The target is the UPF0102 protein BXY64_3241 from Bacteroidota.

Target sequence: MAKHNELGKLGEDLAVKHLIGLGYQILNRNWIYQKKELDVVALKDDFLVVVEVKSRSTDYFEHPADAITLSKIKLLVKATQAYVDLKEIKQEVRFDVVSVIKKGEKYVIEHIEDAFIAPVD

Starting minibinder sequence: MSLEELLERRKEASRKAYSGMEEIRENGSKEEYHAAWDAMMEVRKKMRALQKEVRENPGLTEEEAARRFAEIELDGYLRVVEEAAEIRQ

Computed backbone of the complex, before any changes:
């Protein structure tokens, strides 16, 4: 029970540390607005970067498509539009996936920049 | 074709491409799904290249840029729609 929540929180902390180390400027963590949720919102290289953080205890993804579902993409796009409108963001949006993989007592980070195309609507 | 018509066709193609991706996920092989995903990512790569070109070319009008973006998207989305249709047959 508590171990599952602790891995998720630890995974997000490690992901944020990774992003900061790469020069990302963190704007929000766990942003929630009207049931819309974003894990991490950051700035990097003229992009507003929306980062989905995944915590795993087993395998690397064999293909980038396996890192995120199509239904999650739709939710992220809707939440990001709300964020952009509310915050009056002018930067172009980029979506990243960061996976934090527990391997025994160590953690490995897999970072997929520009991970998917947003649907047009 | 007017820009407005092109943009509307792009929107329809986008919806159909995502619906097609869902069908491939359900009814196709894992390899077919990954290939369709890779096709969508090629669209992304072309769009990023055009974004760079637009940024570096002050003579390109907003309408011309919008048209070129929409053409890249429409072309790529329709390929995914065709792939999904072939799996259903």
């Amino acid at each position: 029970m508590a171990k599952h929540n602790e891995l998720g929180k630890l995974g997000e902390d490690l992901a944020v540390k990774h992003l900061i180390g790469l020069g990302y400027q963190i704007l929000n963590r766990n942003w929630i607005y009207q049931k819309k949720e974003l894990d991490v919102v950051a700035l990097k290289d003229d992009f507003l970067v929306v980062v989905e953080v995944k915590s795993r205890s087993t395998d690397y993804f064999e293909h980038p498509a396996d890192a995120i579902t199509l239904s999650k993409i739709k939710l992220l796009v809707k939440a990001t539009q709300a964020y952009v409108d509310l915050k009056e963001i002018k930067q172009e949006v980029r979506f990243d996936v960061v996976s934090v993989i527990k391997k025994g007592e160590k953690y490995v980070i897999e970072h997929i920049e520009d991970a998917f195309i947003a649907p047009v609507d | 074709m007017s820009l407005e018509e092109l943009l509307e066709r792009r929107k329809e193609a986008s919806r159909k491409a995502y619906s097609g991706m869902e069908e491939i996920r359900e009814n196709g092989s894992k390899e077919e799904y990954h290939a369709a995903w890779d096709a969508m990512m090629e669209v992304r790569k072309k769009m990023r290249a055009l974004q760079k070109e637009v940024r570096e070319n002050p003579g390109l009008t907003e309408e011309e840029a919008a048209r070129r973006f929409a053409e890249i998207e429409l072309d790529g989305y329709l390929r995914v729609v065709e792939e999904a249709a072939e799996i259903r047959q």

All structures and binding effects described here are computed predictions, not experimental measurements.

## Variant 1: Tyr18

Y18L is predicted to impair binding. On the binder's first helix, Tyr18 lies against target Leu70, Ile73 and Pro119 and hydrogen bonds to the backbone of Ile117. Leucine keeps none of this, probably because it lacks both the reach and the hydroxyl, and binder Ser14 also loses its hold on target Val120. The starting design remains the parent sequence.

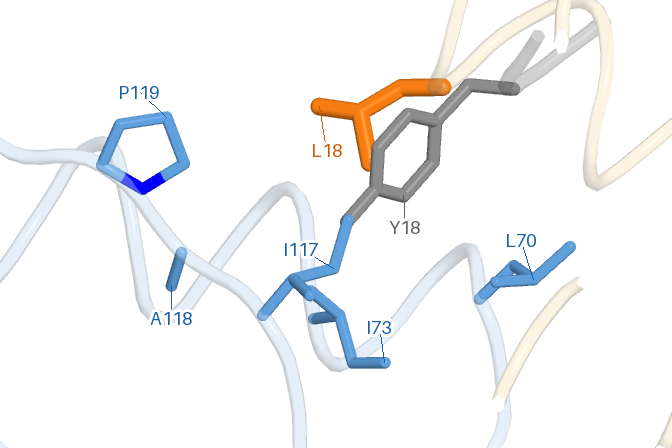
Y18L, with the old side chain in gray, the new one in orange, and target residues including Leu70, Ile73, Ile117 and Pro119 in blue. Dashes in these pictures mark polar contacts in a single prediction; the text counts only contacts that most of the models share.

## Variant 2: Arg10, Asp38, Gln51 and Glu73

R10Q+D38N+Q51E+E73A is predicted to bind far worse. In the parent sequence, Arg10 and, marginally, Glu73 touch target Val120, while Asp38 and Gln51 hydrogen bond to target His63 and Glu92, respectively. The variant cannot be placed reliably on the target, so repulsion between the new Glu51 and target Glu92 is only a guess.

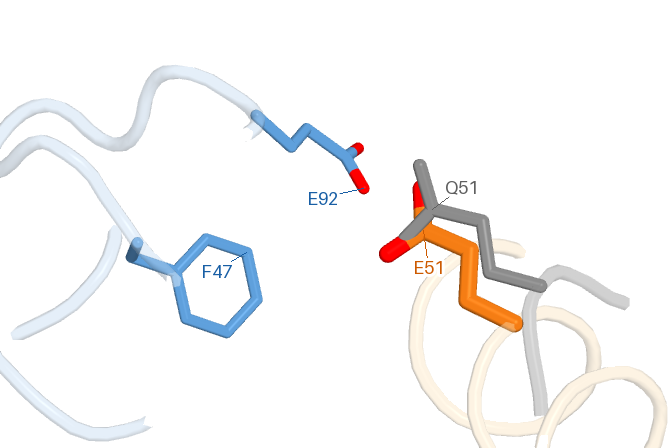
Q51E beside target Phe47 and Glu92.

## Variant 3: Met40 and Arg48

M40Y+R48K, on the second helix, is predicted to be deleterious. Tyr40 keeps methionine's contact with target Ile117 and adds Asp114, but Lys48 only grazes target Glu113, giving up arginine's salt bridge to Asp114 and its packing against Phe47. The shorter lysine is a plausible cause, although neither mutation is tested alone.

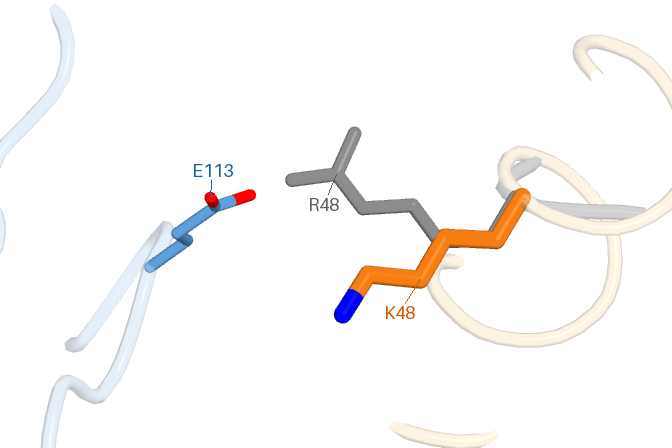
R48K near target Glu113, with the old binder superimposed on the new pose.

## Variant 4: Arg44

R44A is predicted to improve binding. This second-helix position loses its salt bridge to target Asp114 but still touches Ile117. Elsewhere, binder Arg55 gains a salt bridge to target Glu92 and binder Tyr77 a hydrogen bond to the target's Ala118 backbone, while binder Arg15 loses its pairing with target Asp121. A small side chain may let the helices settle more comfortably around Ile117. This variant becomes the parent sequence.

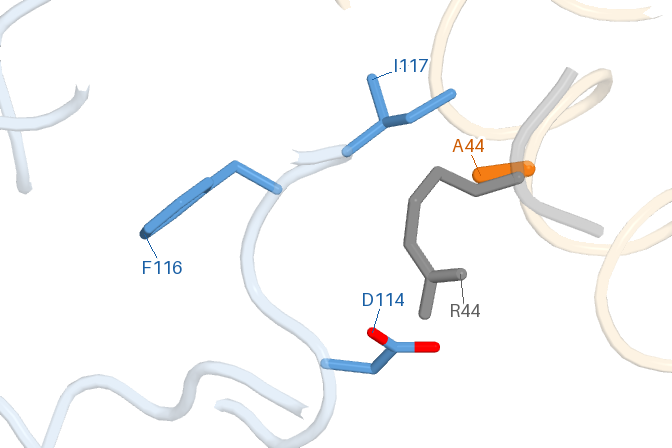
R44A with target Asp114, Phe116 and Ile117.

## Variant 5: Gln51

Q51Y is predicted to be neutral. Glutamine and tyrosine alike only brush target Glu92 from this spot late in the second helix. Some packing appears elsewhere, including binder Val43 against target Ile117, but the mutation is not kept.

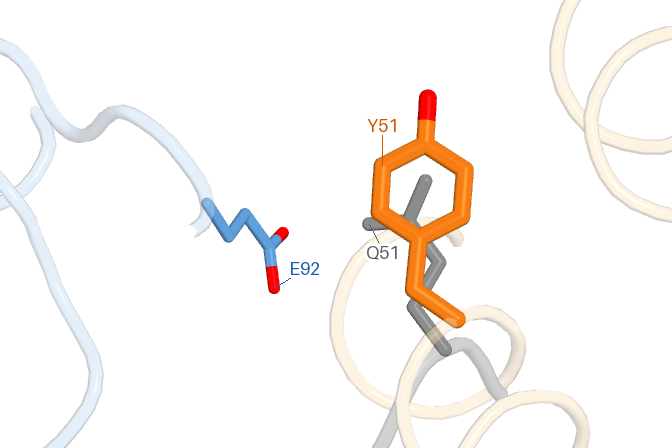
Q51Y next to target Glu92.

## Variant 6: Tyr33 and Phe69

Y33R+F69R is predicted to impair binding severely. Tyr33, early in the second helix, rests on target Ala65 and Leu70, whereas arginine only skims Ala65 and Asp66. On the third helix, Arg69 loses phenylalanine's contact with target Glu92. A charged side chain probably covers the nonpolar Ala65 and Leu70 patch poorly, though the two effects cannot be separated here.

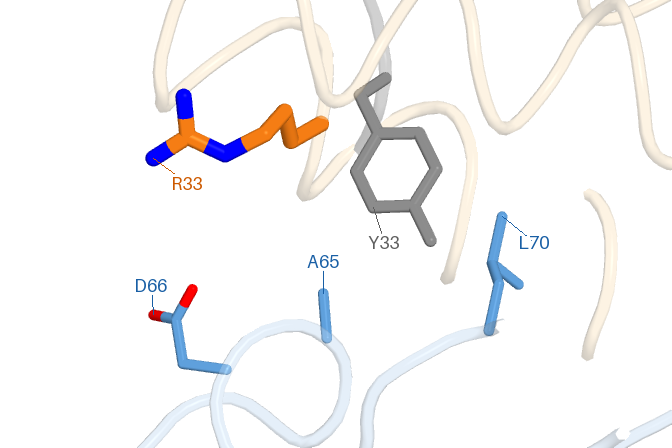
Y33R with target Ala65, Asp66 and Leu70.

## Variant 7: Met41, Gln51, Phe69 and Tyr77

M41R+Q51Y+F69K+Y77F is predicted to bind better. Where Met41 touched target Ala115 and Phe116, Arg41 lies along Ile112 and Ala115 and hydrogen bonds to the Glu113 backbone. On the third helix, Phe77 gives up the hydrogen bond to target Ala118 but adds Pro119 to its packing on Ile117 and Val120, a nonpolar surface well suited to a phenyl ring.

Binder Tyr51 now rests against target Glu92, which binder Lys69 no longer holds. No single mutation can take the credit, and all four enter the parent sequence.

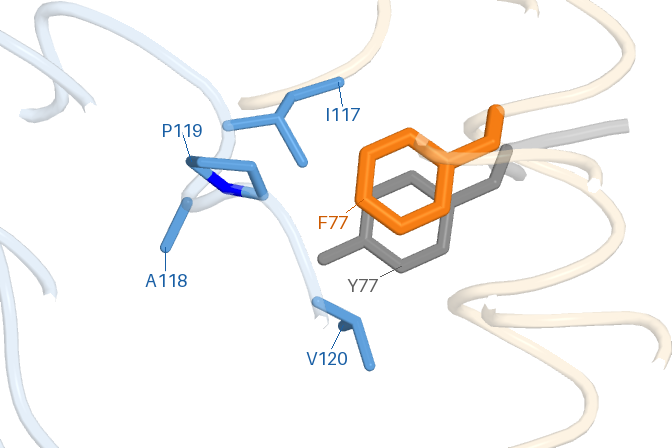
Y77F against target Ile117, Ala118, Pro119 and Val120.

## Variant 8: Glu22, Asp38, Val43 and Arg48

E22L+D38H+V43L+R48P is predicted to be strongly deleterious. Leu22 and Leu43 preserve the contacts with target Leu70 and Ile117, respectively, while His38 loses the hydrogen bond to target His63. The largest change is at binder Arg48, which formed salt bridges with target Glu92 and Asp114, hydrogen bonded to the Val93 backbone and lay against Phe47 and Arg94. Proline retains only the Phe47 contact and may also distort the helix, making it the main suspect.

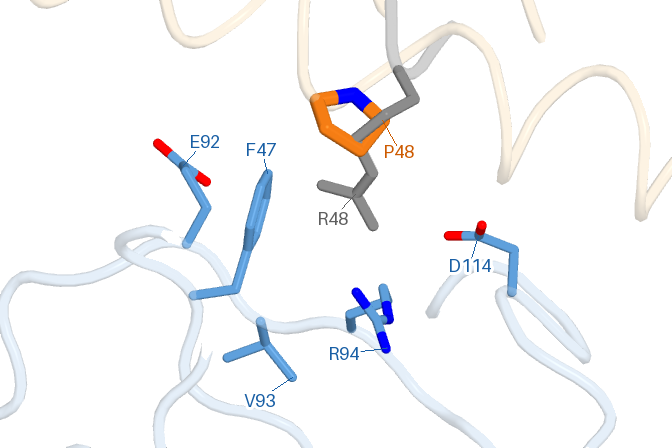
R48P among target Phe47, Glu92, Val93, Arg94 and Asp114.

## Variant 9: Arg10, Glu22, Asp38 and Ala44

R10K+E22K+D38T+A44L is predicted to bind much worse. In the parent sequence these positions touch target Val120, Leu70, His63 and Ile117, respectively. Leucine might crowd the space where alanine fits, but the modelled complex is too uncertain for its contacts to explain the result.

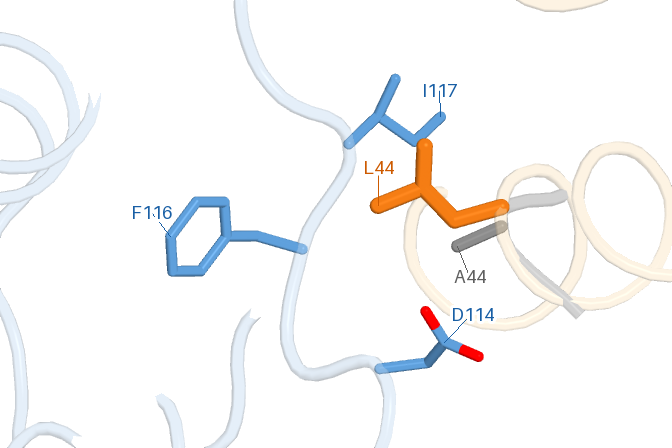
A44L near target Asp114, Phe116 and Ile117, with the variant superimposed on the earlier design's pose.

## Variant 10: Ser14 and Tyr33

S14E+Y33R is predicted to impair binding greatly. Glu14 loses serine's packing and backbone hydrogen bond at target Val120, and Arg33 exchanges tyrosine's packing on target Ala65 and Leu70 for a salt bridge to Asp66. Binder Arg10 likewise leaves target Val120 to pair with Asp121. The new charge pairs apparently do not make up for the close fit that is lost.

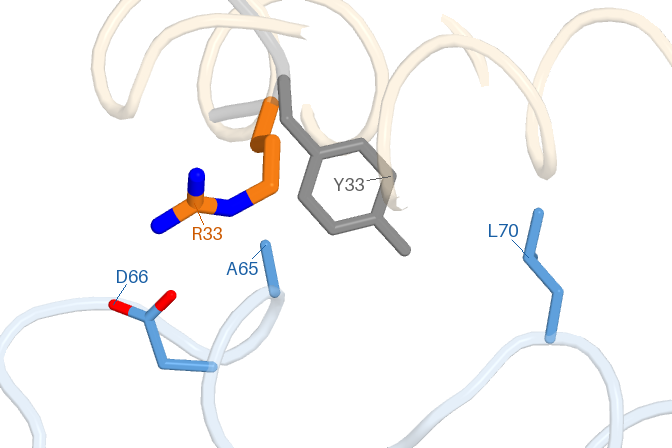
Y33R beside target Ala65, Asp66 and Leu70.

## Variant 11: Tyr18, His34, Trp37 and Val80

Y18T+H34N+W37M+V80W is predicted to be highly deleterious. Thr18 still touches target Leu70 and Pro119 but loses Ile73 and the bond to the Ile117 backbone. Binder Trp37 spanned target His63, Ala65, Ile68, Leu70 and Ile73, whereas methionine scarcely reaches Ala65 and Ile68. Asn34 preserves the hydrogen bond to target Asp66, and Trp80 adds packing on target Ile117. Losing the aromatic rings at 18 and 37 probably outweighs that gain.

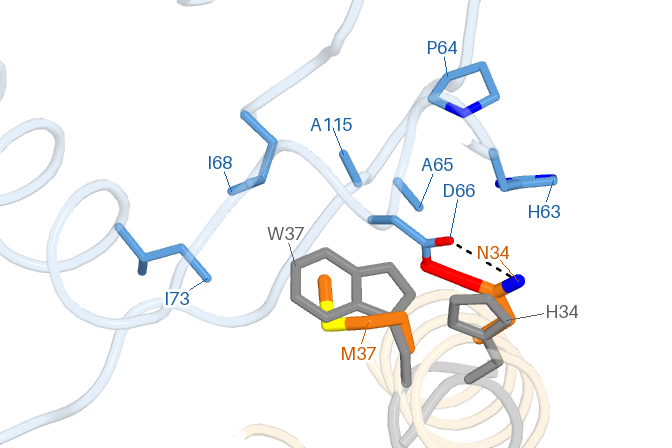
W37M and H34N with target residues including His63, Ala65, Asp66, Ile68 and Ile73.

## Variant 12: Asp38

D38V is predicted to leave binding about the same. Aspartate hydrogen bonds to target His63 from the second helix, while valine makes only glancing contact with it, which suggests that the bond is dispensable. The parent sequence keeps Asp38.

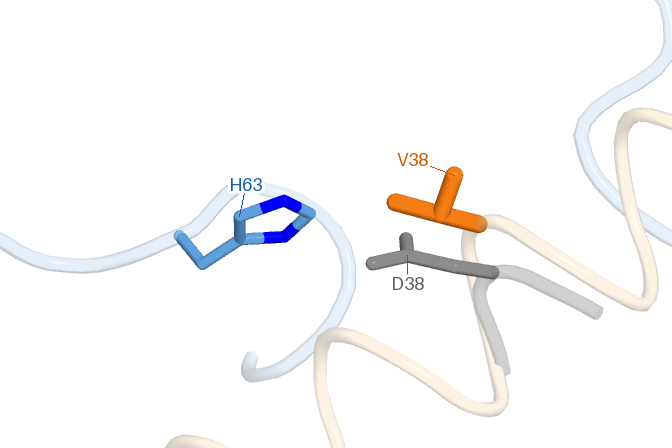
D38V next to target His63.

## Variant 13: Arg10, Ser14, Arg41 and Ala44

R10L+S14L+R41Y+A44V is predicted to bind far worse. Both leucines let go of target Val120, with Leu14 moving onto Ile117. Tyr41 loses arginine's contacts with target Ile112, Glu113 and Ala115, and Val44 hardly meets target Ile117. The whole binder shifts, perhaps because larger side chains do not fit at 14 and 44, so individual losses are hard to assign.

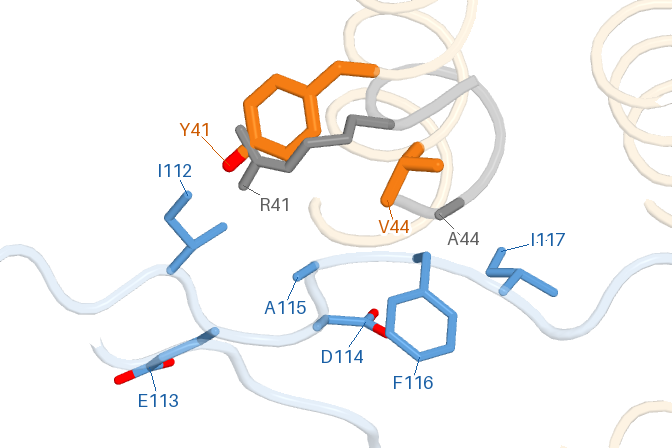
R41Y and A44V along target residues Ile112 to Ile117.

## Variant 14: Tyr51

The reversion Y51Q is predicted to be neutral. Glutamine gives up tyrosine's packing on target Glu92 at no evident cost, agreeing with variant 5 that the ring adds little. Tyr51 stays in the parent sequence.

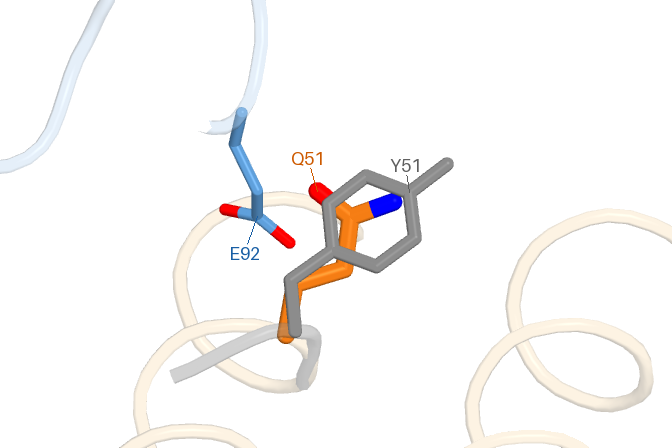
Y51Q beside target Glu92.

## Variant 15: Leu3 and Trp37

L3Y+W37F is predicted to be beneficial. Position 3, on the first helix, makes no lasting target contact with either side chain. Phe37 retains tryptophan's packing on target Ala65 and Ile73 and adds Pro64, while leaving His63, Ile68 and Leu70. Binder His34 also gains packing against target Asp66. The smaller ring may seat better, though an indirect contribution from Tyr3 cannot be excluded. Both mutations join the parent sequence.

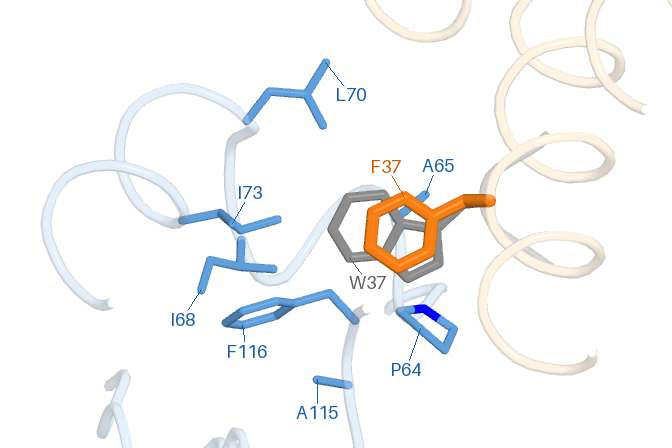
W37F among target residues including Pro64, Ala65, Ile68, Leu70 and Ile73.

## Variant 16: Phe37

F37D is predicted to impair binding sharply. Aspartate touches target His63 and Ala65 and hydrogen bonds to the latter's backbone, but abandons Pro64 and Ile73. Binder Arg41 also loses its hold on target Glu113 and Ala115. Replacing a ring with a charge in this largely nonpolar site probably costs far more than the hydrogen bond returns.

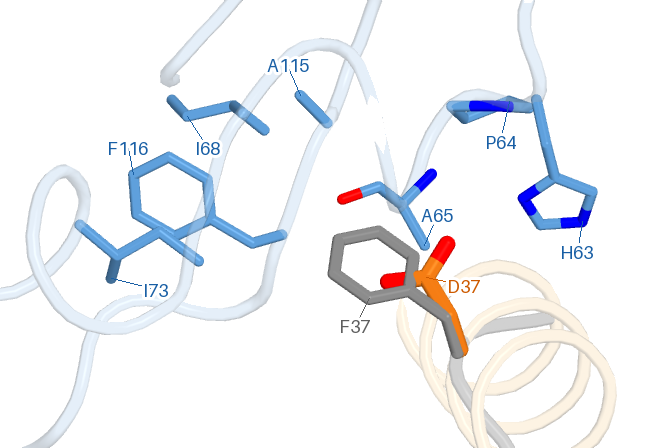
F37D with target residues including His63, Pro64, Ala65 and Ile73.

## Variant 17: Glu22

E22Q is predicted to be neutral. Both side chains lean on target Leu70 from the first helix, so the charge seems unimportant to this contact. The parent sequence is unchanged.

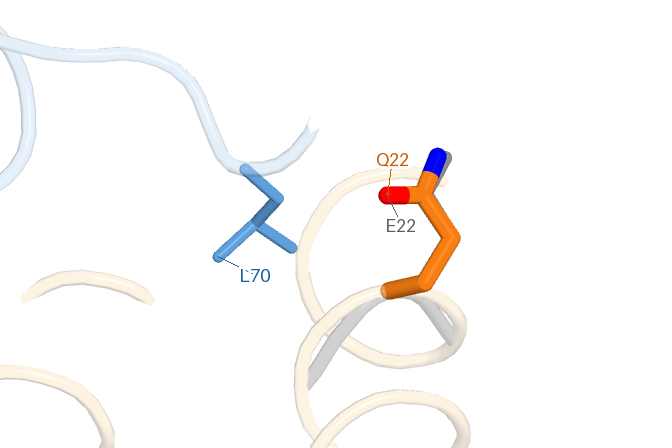
E22Q against target Leu70.

## The final design

The best design is variant 15, which carries L3Y+W37F+M41R+R44A+Q51Y+F69K+Y77F. It is predicted to bind far better than the starting design, and its interface is modelled with confidence.

Final sequence: MSYEELLERRKEASRKAYSGMEEIRENGSKEEYHAAFDAMREVAKKMRALYKEVRENPGLTEEEAARRKAEIELDGFLRVVEEAAEIRQ

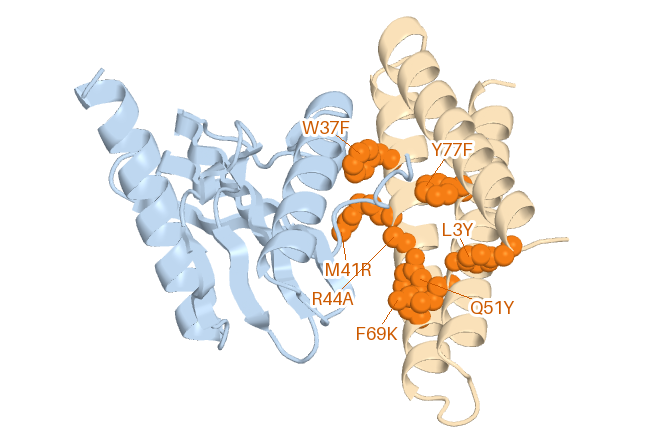
The final complex, with the target in pale blue, the binder in pale orange and the side chains that differ from the start as orange spheres.

## What this target wants from a binder

The predictions favor aromatic side chains over two largely nonpolar target surfaces. Binder Tyr33 and Phe37 cover the patch formed by target Pro64, Ala65, Leu70 and Ile73, while binder Phe77 covers target Ile117, Pro119 and Val120. Binder Tyr18 bridges the two and hydrogen bonds to the target backbone. Beside target Ile117, the binder does best with a small alanine at 44. Single mutations support the preferences at binder positions 18, 37 and 44.

With less certainty, since the evidence comes from combined mutations, the predictions favor binder Ser14 and Arg41 for bonding to the target backbone, and Arg48 for reaching target Glu92 and Asp114. Binder positions 22, 38 and 51 tolerate the single substitutions tried.

The clearest things to avoid are leucine at 18 and aspartate at 37. Arginine at 33, lysine or proline at 48, and enlarging Ser14 or Ala44 all appear in combinations predicted to bind worse. In these models, a new salt bridge or hydrogen bond is generally a poor trade for well-fitted aromatic packing.